The target is a DUF7007 domain-containing protein from Giesbergeria.

Target sequence: MLISTPWGISQKIYQLGLGILEIQTLVHGGIGVPFSLRKKFPQAFQRLLESDWALQDGEYFWFERDQNFCIPVIAFPFIAKTRDRFLDAIDTLRDWHPDLYEALYGVKLTPANSYLLHIESVGFGDS

Starting minibinder: MEKEFYRMMLDLARSPEIRSALRELAFRRGYELFSEGFFSLNSIYRSALSNPEQALELYRAVKAELQ

Here is the predicted structure of the unmutated complex.
């Protein structure tokens, strides 16, 4: 079956449970979470569902596979294929979306434990 | 501090298009960077860190093509 996604027409579709889809396209892929599951996301993620992190198309929130995949994997841990995949999602959130990680877990991150905070701490300037 | 390396990583974080182009170019050149098995931005980062000059070479070439 072929469906249109933000990254093109699907090449492969995998059902992950609860209507959640894993999609591979010619050039990319991602995870689709039905709009009906919106309330199941942690409160810390609710604003993000209206942002560029979660592309909305065809009654799904779409999360690209390399970075934004961490959002649905953390919200619905059963879709992680292995524990290593779940831990990778946590690490991705911490490193690349520290504000969301802090909101979700109620902690404060530093440049020592988040790569984006490290990049910001050394500045894009010349210091 | 490698300012260009940090900028590369931010571009990769922000653009699936750049990531896809990097993966394709690395494959064409026979590099292991961005090979099959990369399923997260942190895998991409670790791969780029293992050979930063090669990663930057690919990044510059992709940026020129995508213009």
């Amino acid at each position: 079956m072929l469906i249109s996604t933000p990254w093109g027409i699907s090449q492969k579709i995998y059902q992950l449970g609860l209507g959640i889809l894993e999609i591979q396209t010619l050039v990319h892929g991602g995870i689709g979470v039905p709009f009906s599951l919106r309330k199941k996301f942690p409160q810390a993620f609710q604003r993000l569902l209206e942002s560029d992190w979660a592309l909305q198309d065809g009654e799904y929130f779409w999360f690209e596979r390399d970075q934004n995949f961490c959002i649905p994997v953390i919200a619905f841990p059963f879709i992680a294929k292995t524990r290593d995949r779940f831990l990778d999602a946590i690490d991705t959130l911490r490193d690349w979306h520290p504000d969301l990680y802090e909101a979700l877990y109620g902690v404060k991150l530093t440049p020592a434990n988040s790569y984006l905070l490290h990049i910001e701490s050394v500045g894009f300037g010349d210091s | 501090m490698e300012k260009e390396f940090y900028r590369m990583m931010l571009d990769l974080a922000r653009s699936p298009e750049i990531r896809s182009a990097l993966r394709e170019l690395a494959f064409r050149r026979g590099y292991e960077l961005f090979s099959e098995g990369f399923f997260s931005l942190n895998s991409i980062y670790r791969s780029a860190l293992s050979n930063p000059e090669q990663a930057l070479e690919l990044y510059r070439a992709v940026k020129a093509e995508l213009q």

Every structure and every shift in binding described here is a computed prediction, not a measurement.

## Candidate 1: positions 10 and 19

Scoring the binder changes Leu10→Ala and Arg19→Lys suggests much poorer binding than for the starting design, our first incumbent. Leu10 normally rests against the target's Ile119 and Phe124, while Arg19 forms salt bridges with the target's Glu64 and Asp66. Alanine gives up greasy surface, and lysine keeps the charge but lacks arginine's broad hydrogen-bonding head. The candidate cannot be placed reliably, and either change could be responsible.

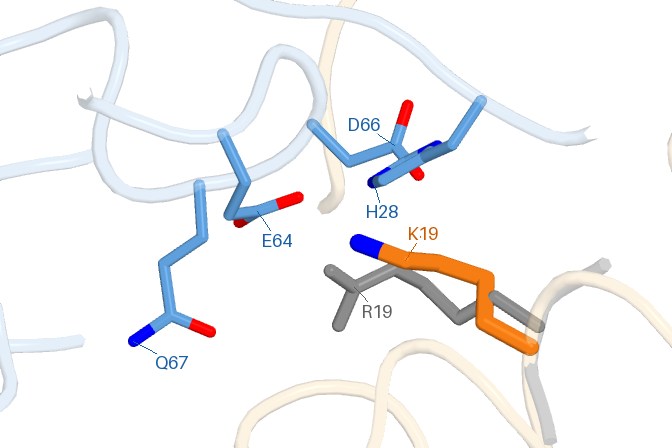
Arg19→Lys, overlaid on the earlier pose near Glu64 and Asp66, with the old side chain gray, the new one orange and target residues blue. Throughout, dashed lines are the polar contacts of just the one model drawn; only those that persist from model to model count as bonds in the text.

## Candidate 2: positions 13 and 23

In the model, Ala13→Val with Arg23→Trp appears to impair binding. Val13, in the first helix, keeps alanine's contact with the target's Trp96 and adds a backbone hydrogen bond to its Gln67. Trp23 removes a positive charge near the target's Arg65 but finds no lasting partner, and the binder's Met9 leaves the target's Tyr115. Relieving that apparent repulsion is not enough here.

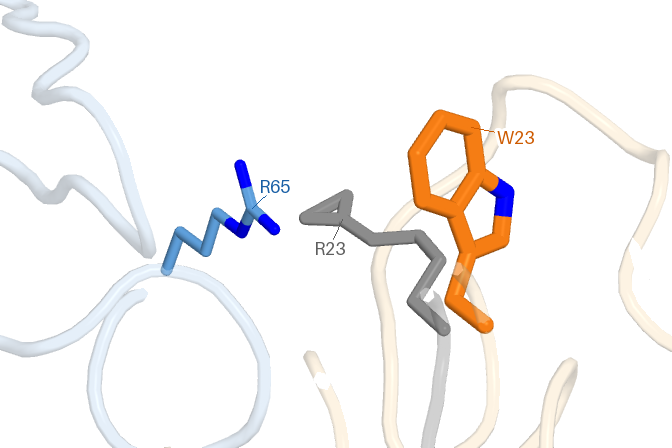
Arg23→Trp beside the target's Arg65.

## Candidate 3: positions 13 and 42

Predicted binding for Ala13→Arg with Asn42→Thr is far stronger than the incumbent's. Where alanine met only the target's Trp96, Arg13 also lies against Trp53 and Leu116, and hydrogen-bonds to Gln67 and the Trp96 backbone. A long, partly greasy side chain with a polar tip seems to suit this mixed site. Thr42, in the third helix, preserves asparagine's hydrogen bonds to the target's Asp95 and Trp96. The pair shares the credit and becomes the incumbent.

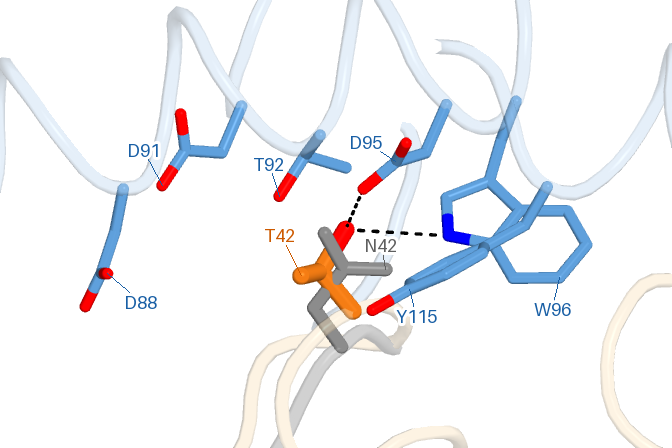
Asn42→Thr near the target's Asp95 and Trp96.

## Candidate 4: positions 23 and 41

Calculations on Arg23→Val with Leu41→Ala suggest much poorer binding. In the incumbent, Arg23 has a salt bridge to the target's Asp66, and Leu41 nestles against its Gln67 and Trp96 while bonding backbone to backbone with Asp66. The smaller replacements offer neither the charge nor the bulk, and no dependable binding arrangement emerges.

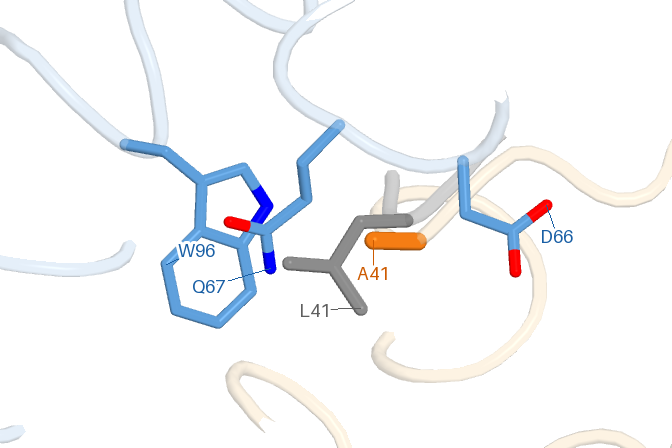
Leu41→Ala with the target's Asp66, Gln67 and Trp96.

## Candidate 5: positions 13, 16 and 45

Together, Arg13→Tyr, Pro16→Glu and Tyr45→Ala appear to weaken computed binding. Tyr13 still meets the target's Trp96 and Leu116 but loses Trp53 and arginine's side-chain hydrogen bonds. Glu16 sits against the target's His28 as proline did. Ala45 only grazes the target's Trp96, where tyrosine covered both it and Tyr115, so lost aromatic contact may contribute.

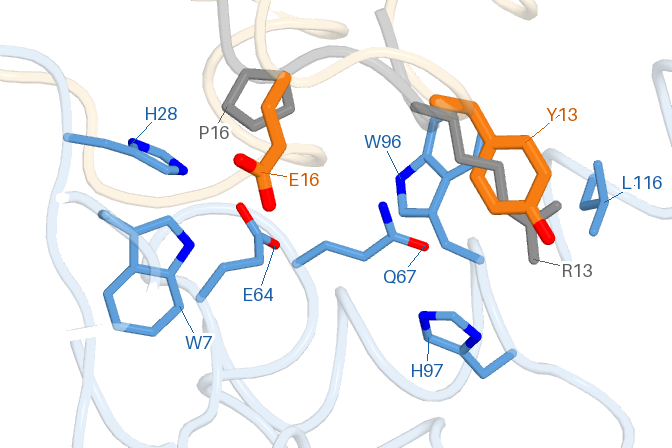
Arg13→Tyr and Pro16→Glu among target residues including His28, Gln67 and Trp96.

## Candidate 6: positions 9 and 42

Modelled binding for Met9→Trp with Thr42→His is far below the incumbent's. Trp9 makes fuller contact than methionine, reaching the target's Trp96 and Tyr115. His42 leans on the target's Asp91 and Thr92 and keeps the hydrogen bond to Asp95, but drops the one to Trp96. The binder's Arg46 also leaves Tyr115. The larger rings may disturb the fit around Trp96.

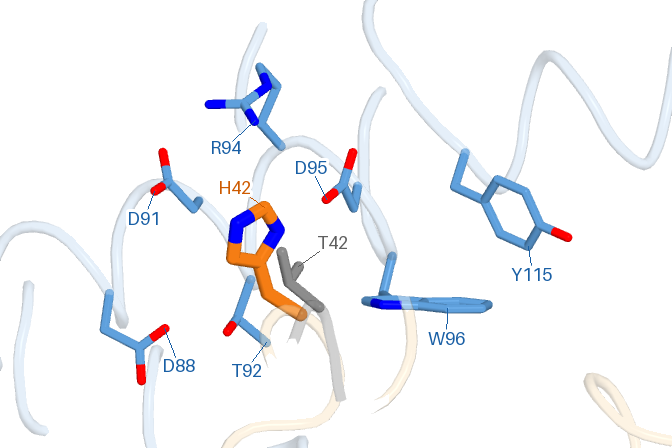
Thr42→His near the target's Asp91, Thr92, Asp95 and Trp96.

## Candidate 7: positions 39, 43 and 49

Scoring Phe39→Asp, Ser43→Arg and Leu49→Arg suggests better binding. Ser43 had no stable partner, whereas Arg43 reaches salt bridges with the target's Asp84 and Asp88. Asp39, in a loop, only brushes the target's Asp66, as phenylalanine did, and position 49 stays unengaged. Matching the acidic patch is the likeliest explanation, though it is not tested alone. All three changes enter the incumbent.

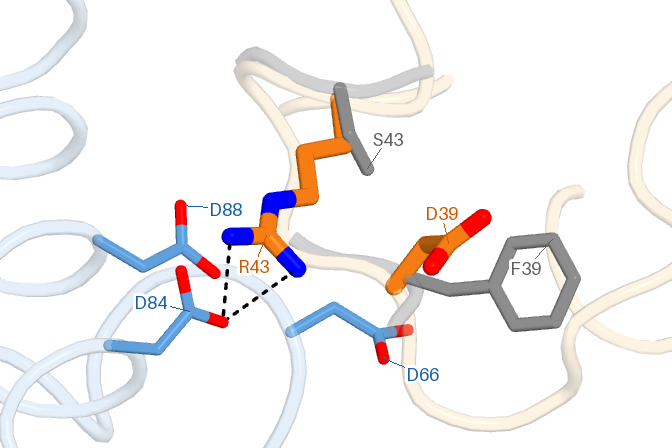
Ser43→Arg and Phe39→Asp with the target's Asp66, Asp84 and Asp88.

## Candidate 8: positions 9 and 16

Met9→Thr with Pro16→Ile appears to impair predicted binding severely, leaving the binder's placement uncertain. Met9 had rested on the target's Trp96, and Pro16 on its His28. Threonine is shorter and more polar than methionine, while losing proline may loosen the start of the second helix.

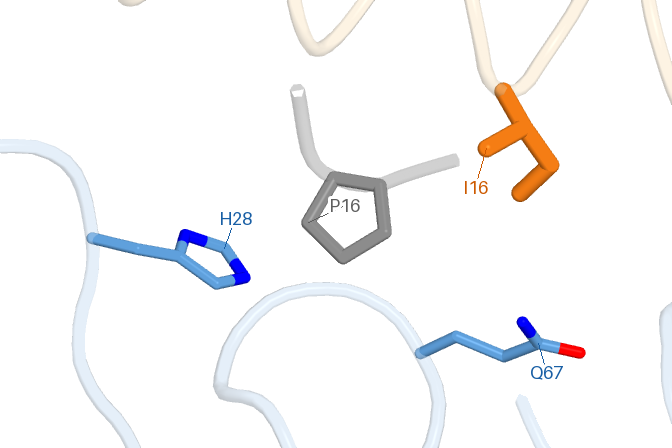
Pro16→Ile, overlaid on the earlier pose near the target's His28 and Gln67.

## Candidate 9: positions 6, 14 and 39

Binding for Tyr6→Val, Arg14→Met and Asp39→Lys is predicted to fall below the incumbent's. Val6 retains the target's Ile119 and Phe124 but loses Val122 and His118, including the hydrogen bond. Met14 gives up arginine's salt bridges to the target's Asp52 and Asp126 and its contact with Trp53. Lys39 makes only glancing contacts. The first helix's reduced grip probably matters.

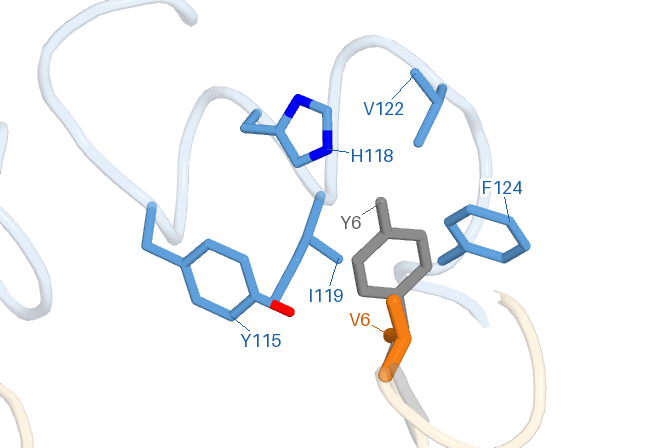
Tyr6→Val facing the target's His118, Ile119, Val122 and Phe124.

## Candidate 10: positions 14 and 41

Modelling Arg14→Ser with Leu41→Gly suggests much poorer binding. Ser14 loses arginine's acidic partners and the target's Trp53. Gly41 loses the backbone bond to the target's Asp66 and the contacts with Gln67 and Trp96. The binder shifts, pulling its Arg13 away from Trp53 and Gln67, which hints that the replaced residues help seat their neighbours.

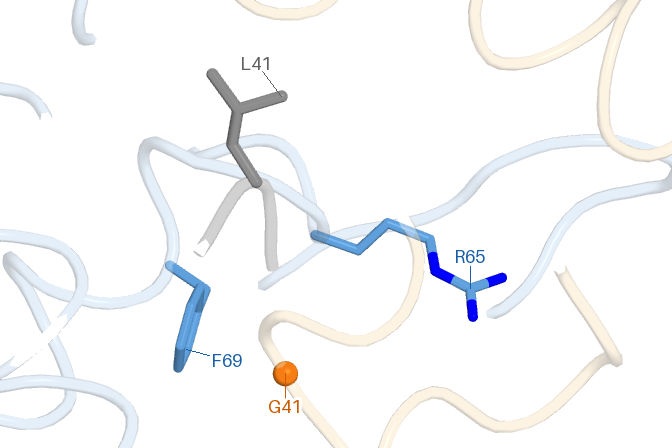
Leu41→Gly near the target's Arg65 and Phe69, with the old binder overlaid on the new pose.

## Candidate 11: positions 38 and 51

Phe38→Ala with Asn51→Tyr appears to improve modelled binding. Ala38 surrenders phenylalanine's contact with the target's Arg65, and position 51 has no consistent partner before or after. However, the binder's Asp39 gains a salt bridge and a backbone hydrogen bond to the target's Arg85, despite nearing its like-charged Asp88. Removing the ring may let this loop settle differently. This is the new incumbent.

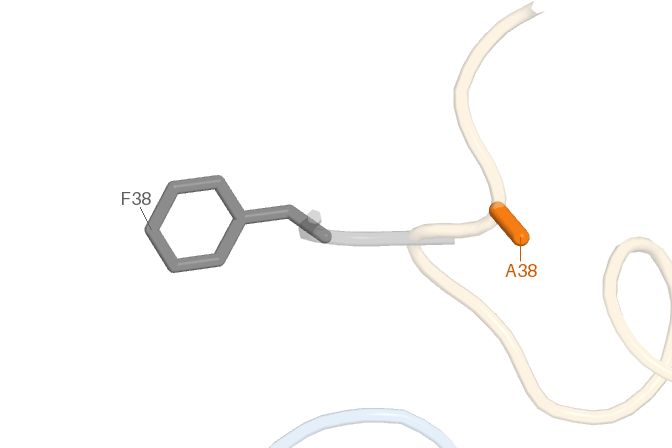
Phe38→Ala, with the old binder overlaid on the new pose and no target residue close enough to draw.

## Candidate 12: positions 3 and 44

Computed binding for Lys3→Ala with Ile44→Tyr is far weaker than the incumbent's. Ala3 still touches the target's Phe124, and Tyr44 loses only a marginal contact with its Asp66. The binder's Arg46 does lose its hydrogen bond and packing with the target's Tyr115, but the contacts hardly explain so large a drop.

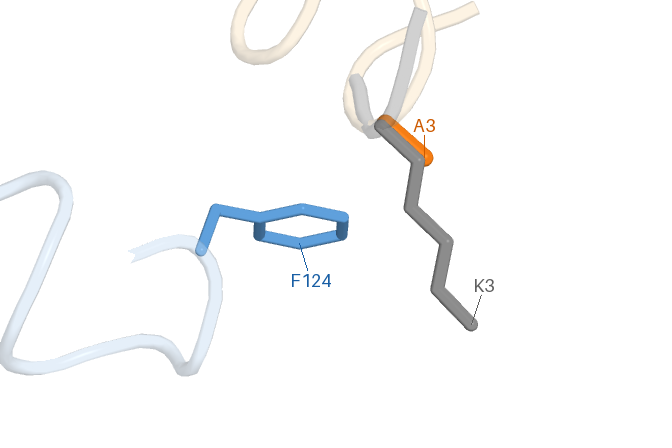
Lys3→Ala beside the target's Phe124.

## Candidate 13: positions 16 and 38

Scoring Pro16→Met with Ala38→Gly suggests much poorer binding. Met16 keeps the target's His28 and adds its Trp7, while Gly38, like alanine, scarcely meets the target. The binder's Asp39 loses its bonds to the target's Arg85. Both changes make the backbone more flexible, which may outweigh the added contact.

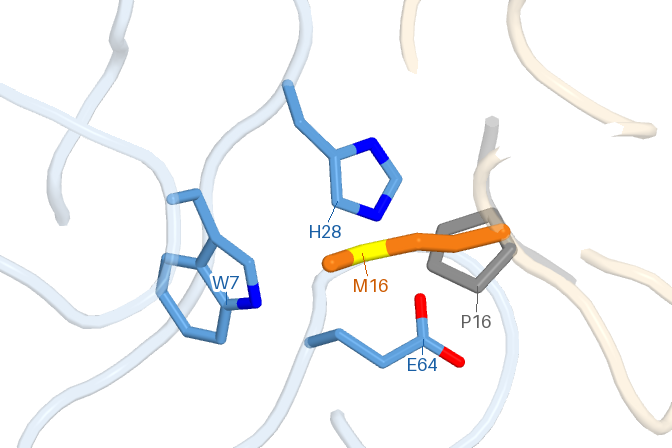
Pro16→Met near the target's Trp7, His28 and Glu64.

## Candidate 14: positions 3, 13 and 40

In the prediction, Lys3→Tyr, Arg13→Asn and Ser40→Leu appear to impair binding greatly. Tyr3 stays against the target's Phe124. Asn13 hydrogen-bonds to the target's Gln67 and touches Trp96, but misses Trp53, Leu116 and the salt bridge arginine now makes with Asp126. Leu40 loses serine's hydrogen bond to the target's Asp88 and its contact with Phe69. The binder moves, plausibly because these anchors are gone.

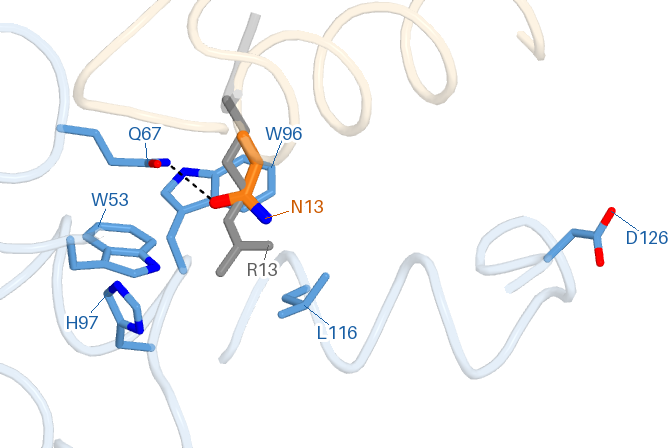
Arg13→Asn among target residues including Trp53, Gln67, Trp96 and Asp126.

## Candidate 15: positions 6 and 39

Expected binding for Tyr6→Phe with Asp39→Phe is lower than the incumbent's. Phe6 preserves tyrosine's packing but has no hydroxyl to hydrogen-bond with the target's His118. Phe39 loses aspartate's bonds to the target's Arg85. Either polar loss could account for the decline.

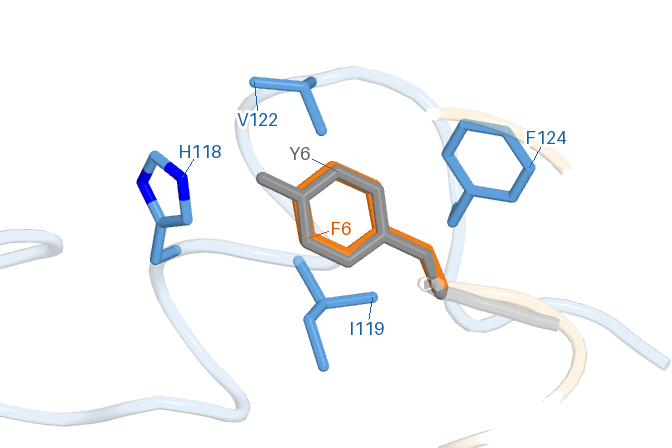
Tyr6→Phe against the target's His118, Ile119, Val122 and Phe124.

## Candidate 16: positions 13 and 42

Calculations on Arg13→Ala with Thr42→Asn, which restore the starting residues, suggest much poorer binding. Ala13 touches only the target's Trp96. Asn42 keeps threonine's hydrogen bonds and adds one to the backbone of the target's Asp91. That points to arginine's lost network as the main cost, although the changes remain paired.

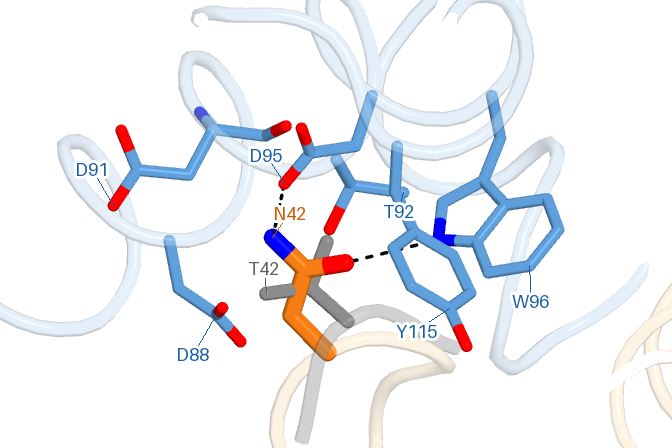
Thr42→Asn near the target's Asp91, Asp95 and Trp96.

## Candidate 17: positions 12, 13 and 41

Leu12→Ile, Arg13→Tyr and Leu41→Met appear to weaken predicted binding. Position 12 remains unengaged, and Met41 reproduces leucine's contacts. Tyr13 lies against the target's Gln67 and Trp96 but loses Trp53, Leu116 and Asp126, while the binder's Thr42 loses its hydrogen bonds to the target's Asp95 and Trp96. Again, a ring seems an incomplete substitute for arginine.

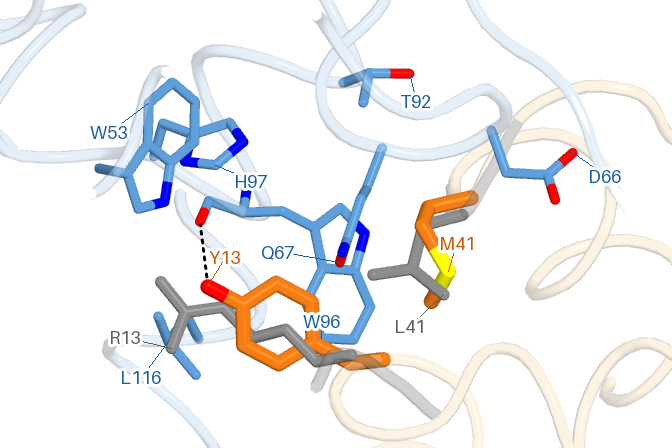
Arg13→Tyr and Leu41→Met among target residues including Asp66, Gln67 and Trp96.

## What the predictions favor

The best design is candidate 11, predicted to bind far better than the start, with a confidently modelled interface. It carries Ala13→Arg, Phe38→Ala, Phe39→Asp, Asn42→Thr, Ser43→Arg, Leu49→Arg and Asn51→Tyr.

Final sequence: MEKEFYRMMLDLRRSPEIRSALRELAFRRGYELFSEGADSLTRIYRSARSYPEQALELYRAVKAELQ

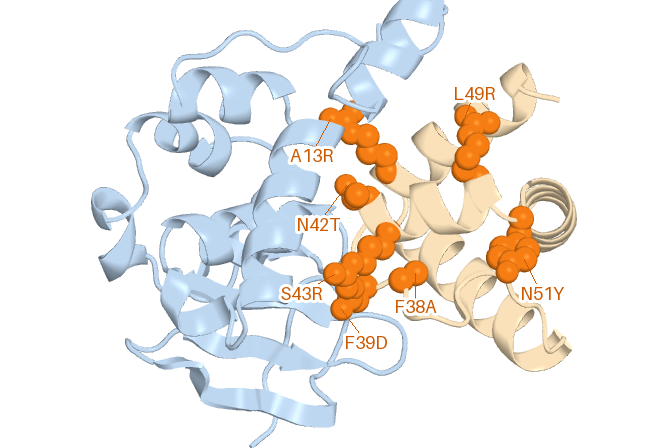
The final complex, with the target pale blue, the binder pale orange and side chains that differ from the start shown as orange spheres.

Because changes always come in groups, individual preferences are inferences. The predictions favor surrounding the target's Trp96 with a long, polar-tipped Arg13, hydrophobic Met9 and Leu41, a compact hydrogen-bonding Thr42 and an aromatic Tyr45. The target's Ile119 and Phe124 suit the binder's Leu10 and Tyr6, whose hydroxyl also reaches the target's His118.

Around that core, they favor complementary polar groups: the binder's Arg19 and Arg23 toward the target's Asp66, Arg43 toward Asp84 and Asp88, Ser40 toward Asp88, and Asp39 toward Arg85. Arg14 is worth keeping beside the target's Trp53.

They disfavor shrinking these anchors, stripping their polar groups, replacing the binder's Pro16, putting glycine at 38 or 41, or adding bulky rings at 9 and 42 together. Extra contact alone does not assure better predicted binding.